Engineer: The site on immediate early protein ICP-18 from Frog virus 3 mixes greasy and charged side chains across strands and loops. How does a small helical binder cover the former without stranding the latter away from water?

The target is: MRMIQAYLCDSVSGEPYTCKGDLCEIPFNRNFTIDLVNLSVSTEFQVKITMTPHHDLGTFVVEPKNVFSIKRAVKGDAAFKVERAAGWLPDTPQVLTLFVYERLNPVEWHSECMYENLETDGGTVIVPGEATGQRFGTATEVPTMFLFKSMFVVKGV

The starting binder is: IERLRRNIRILEDVARGDARRIRRKERAGGGEENQQSIRMLKAMRRVLLAQARDLKRQLAAAIAAQ

Predicted complex (target, then binder):
């Protein structure tokens, strides 16, 4: 059992979408969240999230025995939403990639992640949705150890 | 057996933490943002407890096979 779990959840109900392997089918025009569950007693996890293939959504810290719902990218205020891509473009699923790290001994530091607009080749896209109001604190920069990479292949339905 | 018992305890312990957070948020009251947080915590608590129930079934099968 992994000590950190991730789910794509409906923003309104909070209910996780059922995935078949890595494939998650999310209704068009619905906001979703990326929900992280830290099951460890004492380990803080640091999760960098990117979307197809190098768009950085931010880096997030999840405290032990806690749930953290990511409602938007670090830069911006819009929710994550699945929309149908522009007309003639191929219907290509988007990939959310999570890079999971263990946080080691803390060192005081401040950092921010850059956010760029999310445009894709077509098909299913993950775009800024409605304003969320979510605020993020600045996490202290610490040494980390990479643990694993995880992916969601997002398809609109 | 011991790994299954440990994992069940972990899942149930985090679920209890979520229940405490839910109660605090319900007492604090608030608008839609607070209600959305409560719904999220309830959903995740259900997910964790469902995993714990699955592990309890596996534990019972493992004990029976001894």
């Amino acid at each position: 059992m992994r000590m950190i779990q991730a789910y794509l959840c409906d923003s309104v109900s909070g209910e996780p979408y059922t995935c078949k392997g890595d494939l998650c089918e999310i209704p068009f025009n619905r906001n979703f969240t990326i929900d992280l569950v830290n099951l460890s007693v004492s380990t803080e996890f640091q999760v960098k999230i990117t979307m197809t293939p190098h768009h950085d959504l931010g880096t997030f810290v999840v405290e032990p025995k806690n749930v953290f719902s990511i409602k938007r990218a670090v830069k911006g205020d819009a929710a994550f939403k699945v929309e149908r891509a522009a007309g003639w473009l191929p219907d290509t699923p988007q990939v959310l990639t999570l890079f999971v790290y263990e946080r080691l001994n803390p060192v005081e530091w401040h950092s921010e992640c850059m956010y760029e607009n999310l445009e894709t080749d077509g098909g299913t896209v993950i775009v800024p949705g409605e304003a969320t109001g979510q605020r993020f604190g600045t996490a202290t920069e610490v040494p980390t150890m990479f643990l694993f990479k995880s992916m969601f292949v997002v398809k609109g339905v | 057996i011991e790994r299954l018992r440990r994992n069940i305890r972990i899942l149930e312990d985090v679920a209890r933490g979520d229940a405490r957070r839910i109660r605090r948020k319900e007492r604090a009251g608030g608008g839609e943002e607070n209600q959305q947080s409560i719904r999220m915590l309830k959903a995740m608590r259900r997910v964790l407890l469902a995993q714990a129930r699955d592990l309890k079934r596996q534990l019972a099968a493992a004990i029976a096979a001894q």

Analyst: All structures and binding effects here are computational predictions, with no experimental measurements behind them. Initially, the binder's first helix lies against target M1, M3, L39, K65 and N66, while its second runs across Y7, V37, V67 and the loop from V12 to P16.

Engineer: Would you expect the binder swaps V14F and S37D to help it engage the target?

Analyst: Yes, they should help. On the first helix, V14 touches target L39 and K65, while the larger F14 also reaches V37, N66 and V67. On the second, S37 only grazes target K71, whereas D37 forms a salt bridge with it. Either could outweigh the loss of binder D13's bridge to target K65. This becomes the running best.

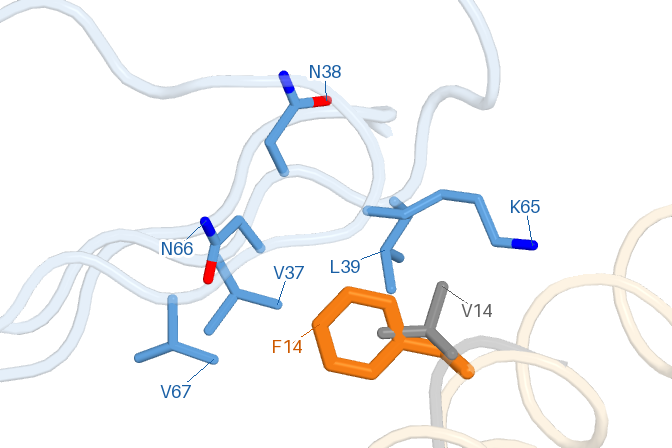
V14F beside target V37, L39, K65 and V67, with the old side chain gray, the new one orange and target residues blue. These views use one predicted model apiece and draw its polar contacts as dashes; the text counts only contacts that most of the models share.

Engineer: Would the binder bind better or worse after L11W and Q51R?

Analyst: Far worse, by prediction, so both are dropped. L11 rests on target M1 and L39, and Q51 hydrogen-bonds to target Q5 and Y7. With the bulkier replacements, no reliable binding position emerges, so there are no new contacts to interpret.

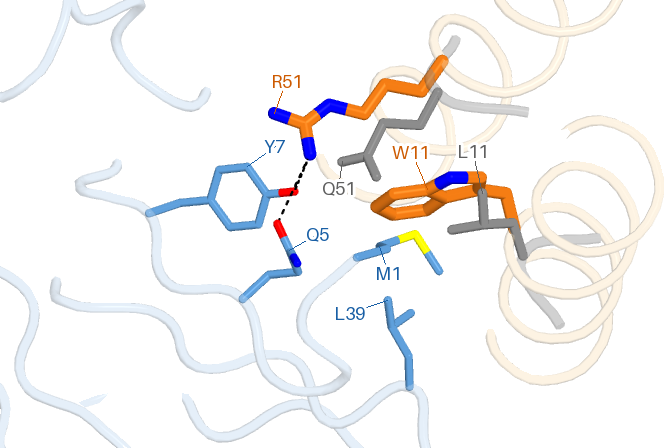
L11W and Q51R with target M1, Q5, Y7 and L39.

Engineer: Are M40K and M44I expected to be affinity-enhancing or affinity-reducing?

Analyst: Expected to be enhancing, and both are kept. On the second helix, M40 leans on target V67; K40 instead forms a salt bridge with D35 and hydrogen bonds with T33 and S69. Residue 44 trades target Y7 for D35 while retaining V37. Lysine plausibly suits this polar patch, though the pair shares the credit.

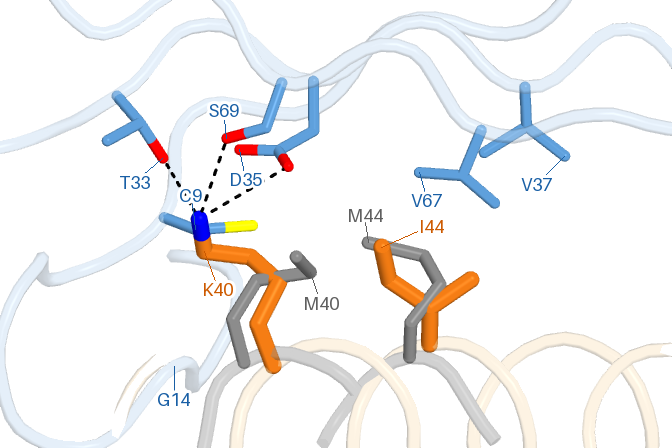
M40K and M44I with target T33, D35, V37 and S69.

Engineer: Would you expect A43H with Q58E to help engagement?

Analyst: No, they should hinder it, so neither stays. A43 sits against E15 in the target loop. Histidine touches G14 and P16 too, but binder R39 stops resting on target S13. Residue 58 makes no lasting contact either way, so crowding at the loop is a reasonable guess.

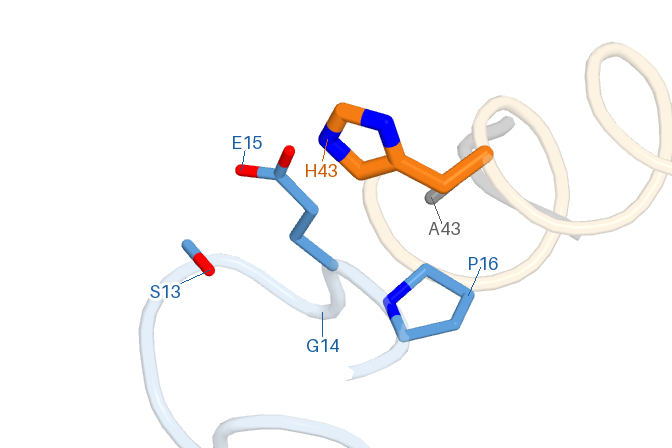
A43H beside target S13, G14, E15 and P16.

Engineer: Better or worse after V47L and A60E?

Analyst: Neither, predicted binding is similar, and the running best stands. V47 covers target Y7 and P16, while leucine retains only Y7, which may be enough. Residue 60 stays off the target.

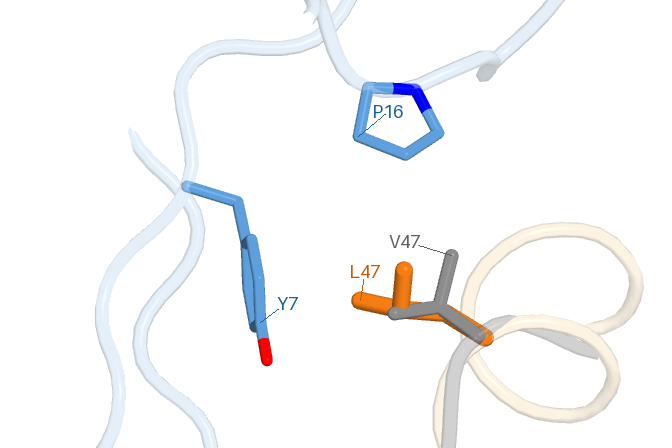
V47L with target Y7 and P16.

Engineer: Are I1M and D18L expected to enhance or reduce affinity?

Analyst: Expected to enhance it, making a new running best. The contacts don't explain why. Binder residue 1 has no stable target partner, residue 18 only brushes target V67 before and after, and binder I44 even loses target V37.

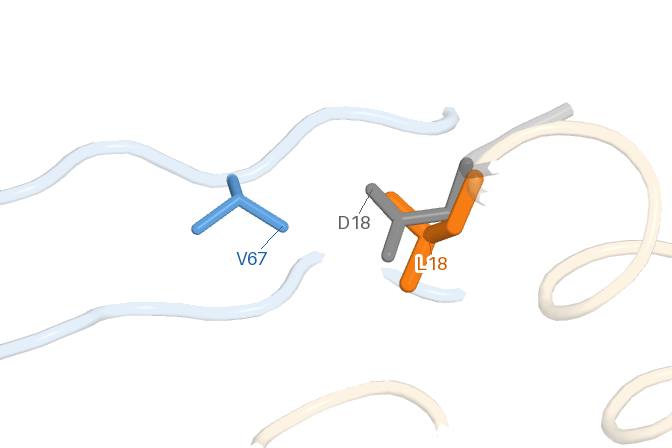
D18L near target V67.

Engineer: Would E12L and R53Q help the binder engage?

Analyst: No, modelled engagement seems unaffected, and they are not kept. Neither position holds a contact with the target, with or without its charge.

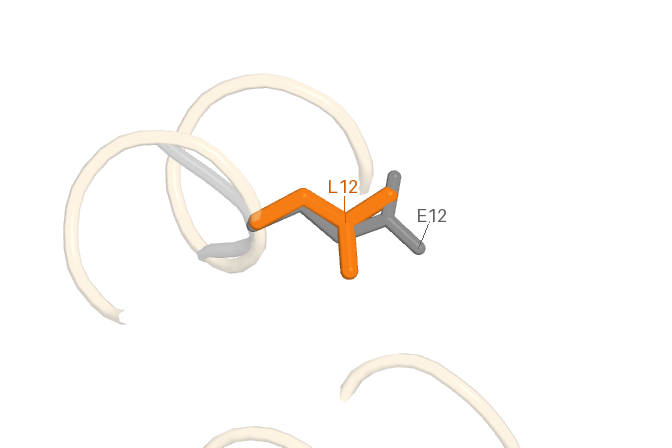
E12L, with the old binder laid onto the new pose and no target residue near enough to draw.

Engineer: Would binding be better or worse after F14A and L18Y?

Analyst: Much worse in the prediction, so the running best stays. Alanine gives up the broad coverage of F14 and scarcely reaches target L39. Y18 only skims target V37, N66 and V67, and binder D37 loses its bridge to target K71. Tyrosine probably cannot make up for the uncovered greasy patch.

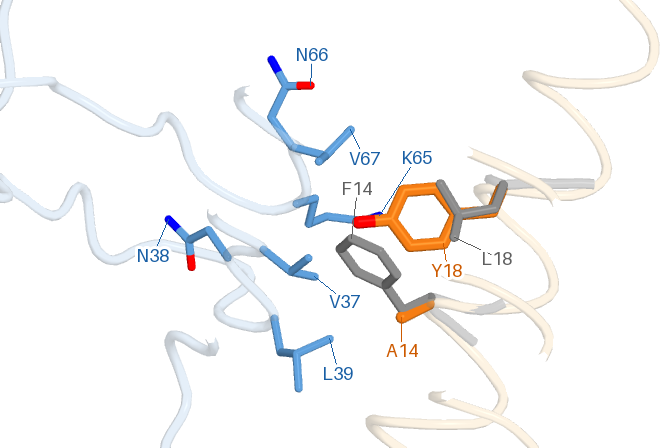
F14A and L18Y with target V37, L39, N66 and V67.

Engineer: What is expected for affinity with K40M and I44R?

Analyst: A reduction, and both are discarded. M40 returns to target V67, abandoning lysine's bonds to T33, D35 and S69. Where I44 simply touches target D35, R44 forms a salt bridge with it, lies on Y7 and V37, and hydrogen-bonds to the G14 backbone. Moving the positive charge one helical turn seemingly fails to replace the original network.

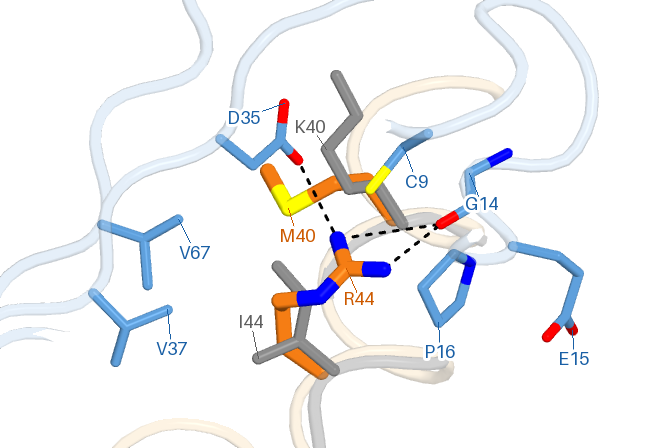
K40M and I44R with target G14, D35, V37 and V67.

Engineer: Would you expect R3D and R21E to help?

Analyst: No, engagement should be about the same, so the running best stands. Binder residue 3 is out of contact throughout. E21 loses R21's hydrogen bond to target N66, suggesting that bond contributes little.

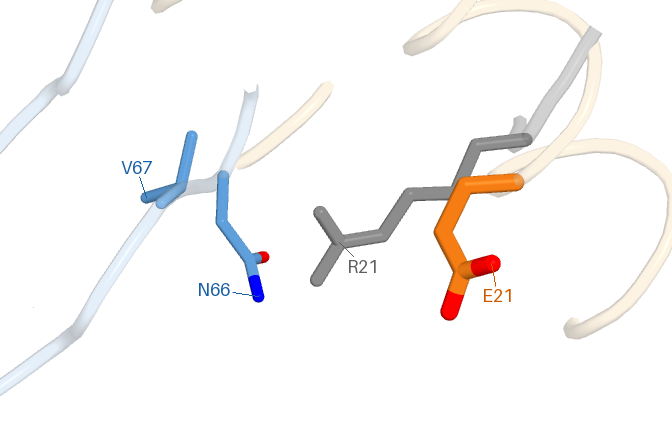
R21E near target N66 and V67.

Engineer: Better or worse with F14L and Q36R?

Analyst: Neither, it should be similar, and they are not adopted. Leucine keeps just target L39 and K65 from phenylalanine's footprint, but binder L18 and I44 now settle on target V67, perhaps compensating. Residue 36 touches target V12 either way. An aromatic ring at 14 therefore looks optional.

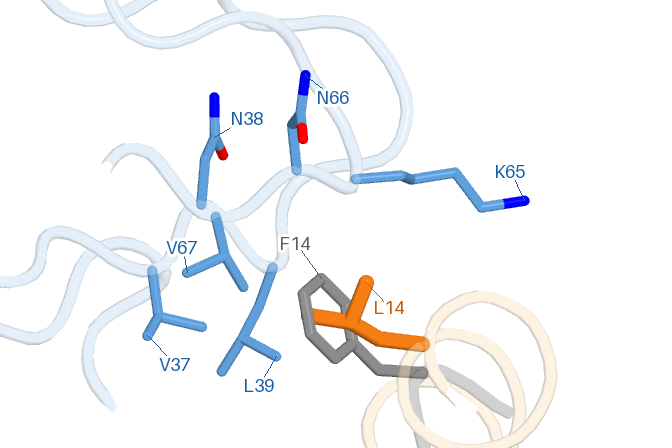
F14L with target V37, L39, K65 and V67.

Engineer: Are I10N and A43L expected to be enhancing or reducing?

Analyst: Expected to be strongly reducing, so both go. I10 covers target M1, M3 and L39, whereas polar asparagine retains only M3. L43 spreads onto target G14 and P16, as histidine does, and binder R46 loses its salt bridge to target E15. Lost greasy contact and loop crowding could both contribute.

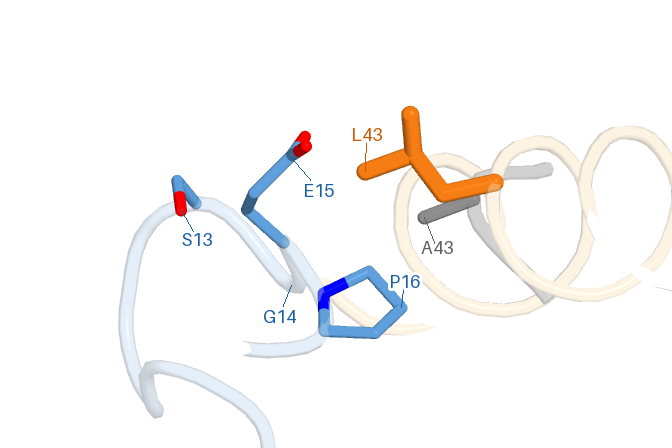
A43L against target G14, E15 and P16.

Engineer: Would L11E and F14K help the binder engage?

Analyst: No, they should hinder it severely, and are rejected. The binder takes a different pose, with residue 11 leaving target M1 and L39, and residue 14 leaving its patch to graze target Q5 and Y7. Burying charges against that nonpolar surface probably costs too much.

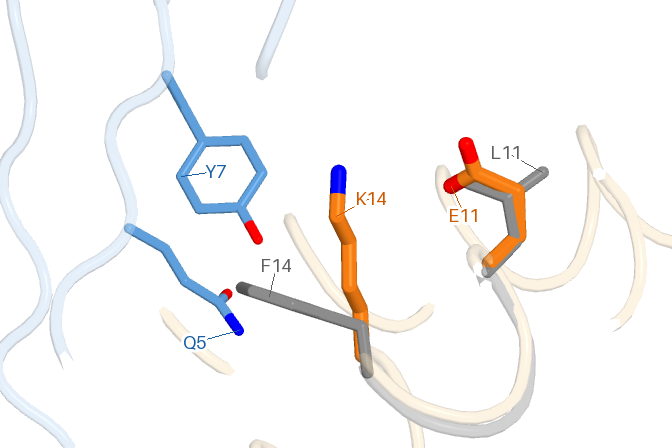
F14K and L11E with target Q5 and Y7, the old binder laid onto the new pose.

Engineer: Would it bind better or worse after E33D and K40R?

Analyst: Neither, by prediction, so the running best remains. The shorter D33 loses glutamate's bridge to target K71. R40 preserves lysine's bonds to target D35 and S69, though it loses T33 and approaches the like-charged K71. Either positive side chain appears workable.

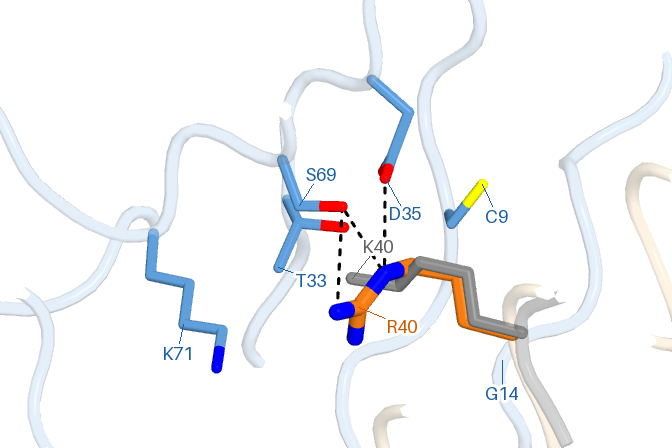
K40R with target T33, D35, S69 and K71.

Engineer: Are A43S and K56E expected to raise or lower affinity?

Analyst: Expected to do neither, and they are left out. Serine keeps alanine's contact with target E15 and adds hydrogen bonds to it and the G14 backbone, which may merely replace bonds to water. Residue 56 stays clear of the target. Unlike histidine and leucine, serine is small, which fits the crowding idea.

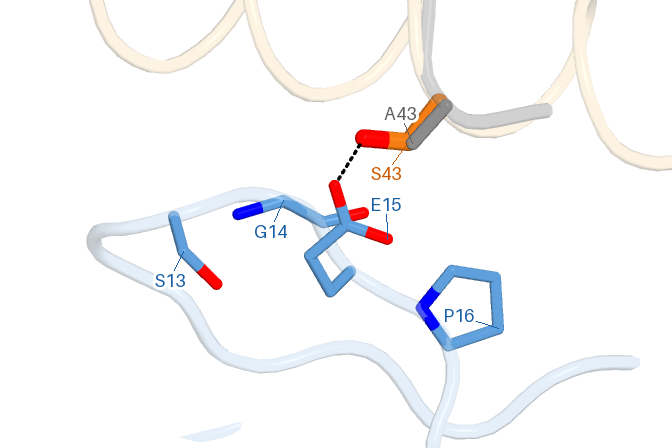
A43S beside target G14 and E15.

Engineer: Would you expect N7Q and L18V to help?

Analyst: No, predicted engagement is essentially unchanged, as is the running best. Binder residue 7 rests on target M1 at either length, and valine gives up only leucine's glancing touch on target V67.

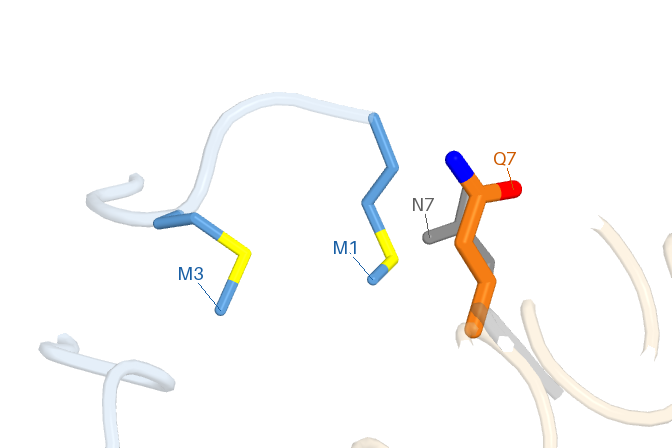
N7Q with target M1 and M3.

Engineer: Better or worse after R3L and N7D?

Analyst: Neither, binding should be similar, so they are not carried forward. Binder residue 3 still has no partner, and D7 lies on target M1 as asparagine does, suggesting this position tolerates a charge.

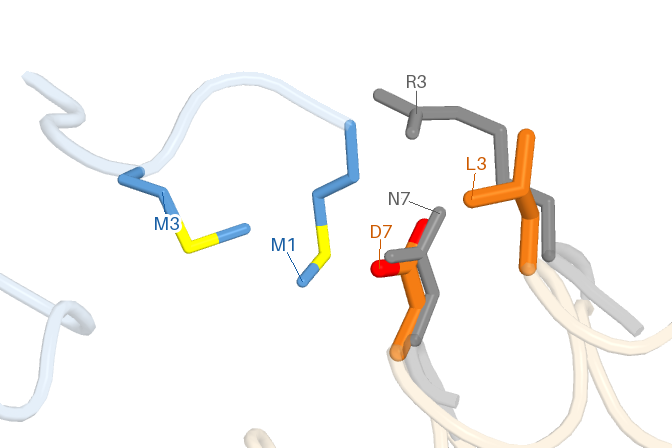
N7D and R3L near target M1 and M3.

Engineer: Which design comes out best overall?

Analyst: The one from the sixth step, carrying I1M, V14F, D18L, S37D, M40K and M44I. It is predicted to bind far better than the start, with a confidently modelled interface.

Its sequence is: MERLRRNIRILEDFARGLARRIRRKERAGGGEENQQDIRKLKAIRRVLLAQARDLKRQLAAAIAAQ

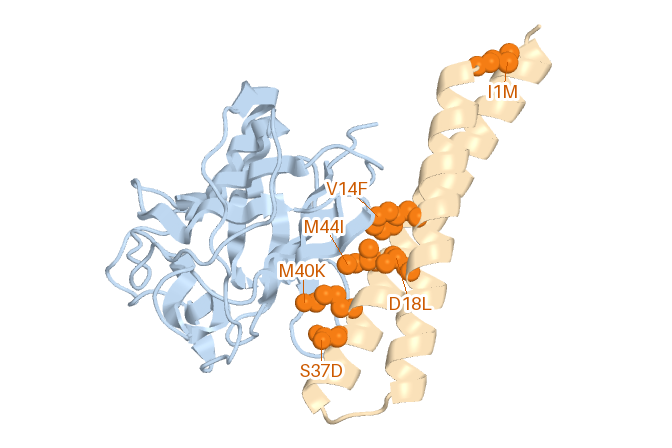
The whole final complex, with the target pale blue, the binder pale orange and side chains that differ from the start as orange spheres.

Engineer: So what does this target want from a binder?

Analyst: The predictions favor nonpolar side chains at binder positions 10, 11 and 14, covering target M1, M3, L39 and their neighbors, with phenylalanine or leucine at 14. On the second helix, they favor lysine or arginine at 40 facing target D35 and S69, and alanine or serine at 43 against the loop. The best design also has D37 pairing with target K71, R46 with E15, Q51 bonding to Q5 and Y7, and nonpolar residues at 44, 47 and 48.

They argue against polar or charged groups at 10, 11 and 14, alanine at 14, bulk at 43, shifting the positive charge from 40 to 44, and combining W11 with R51. Because the swaps come in pairs, each single-position preference remains an inference.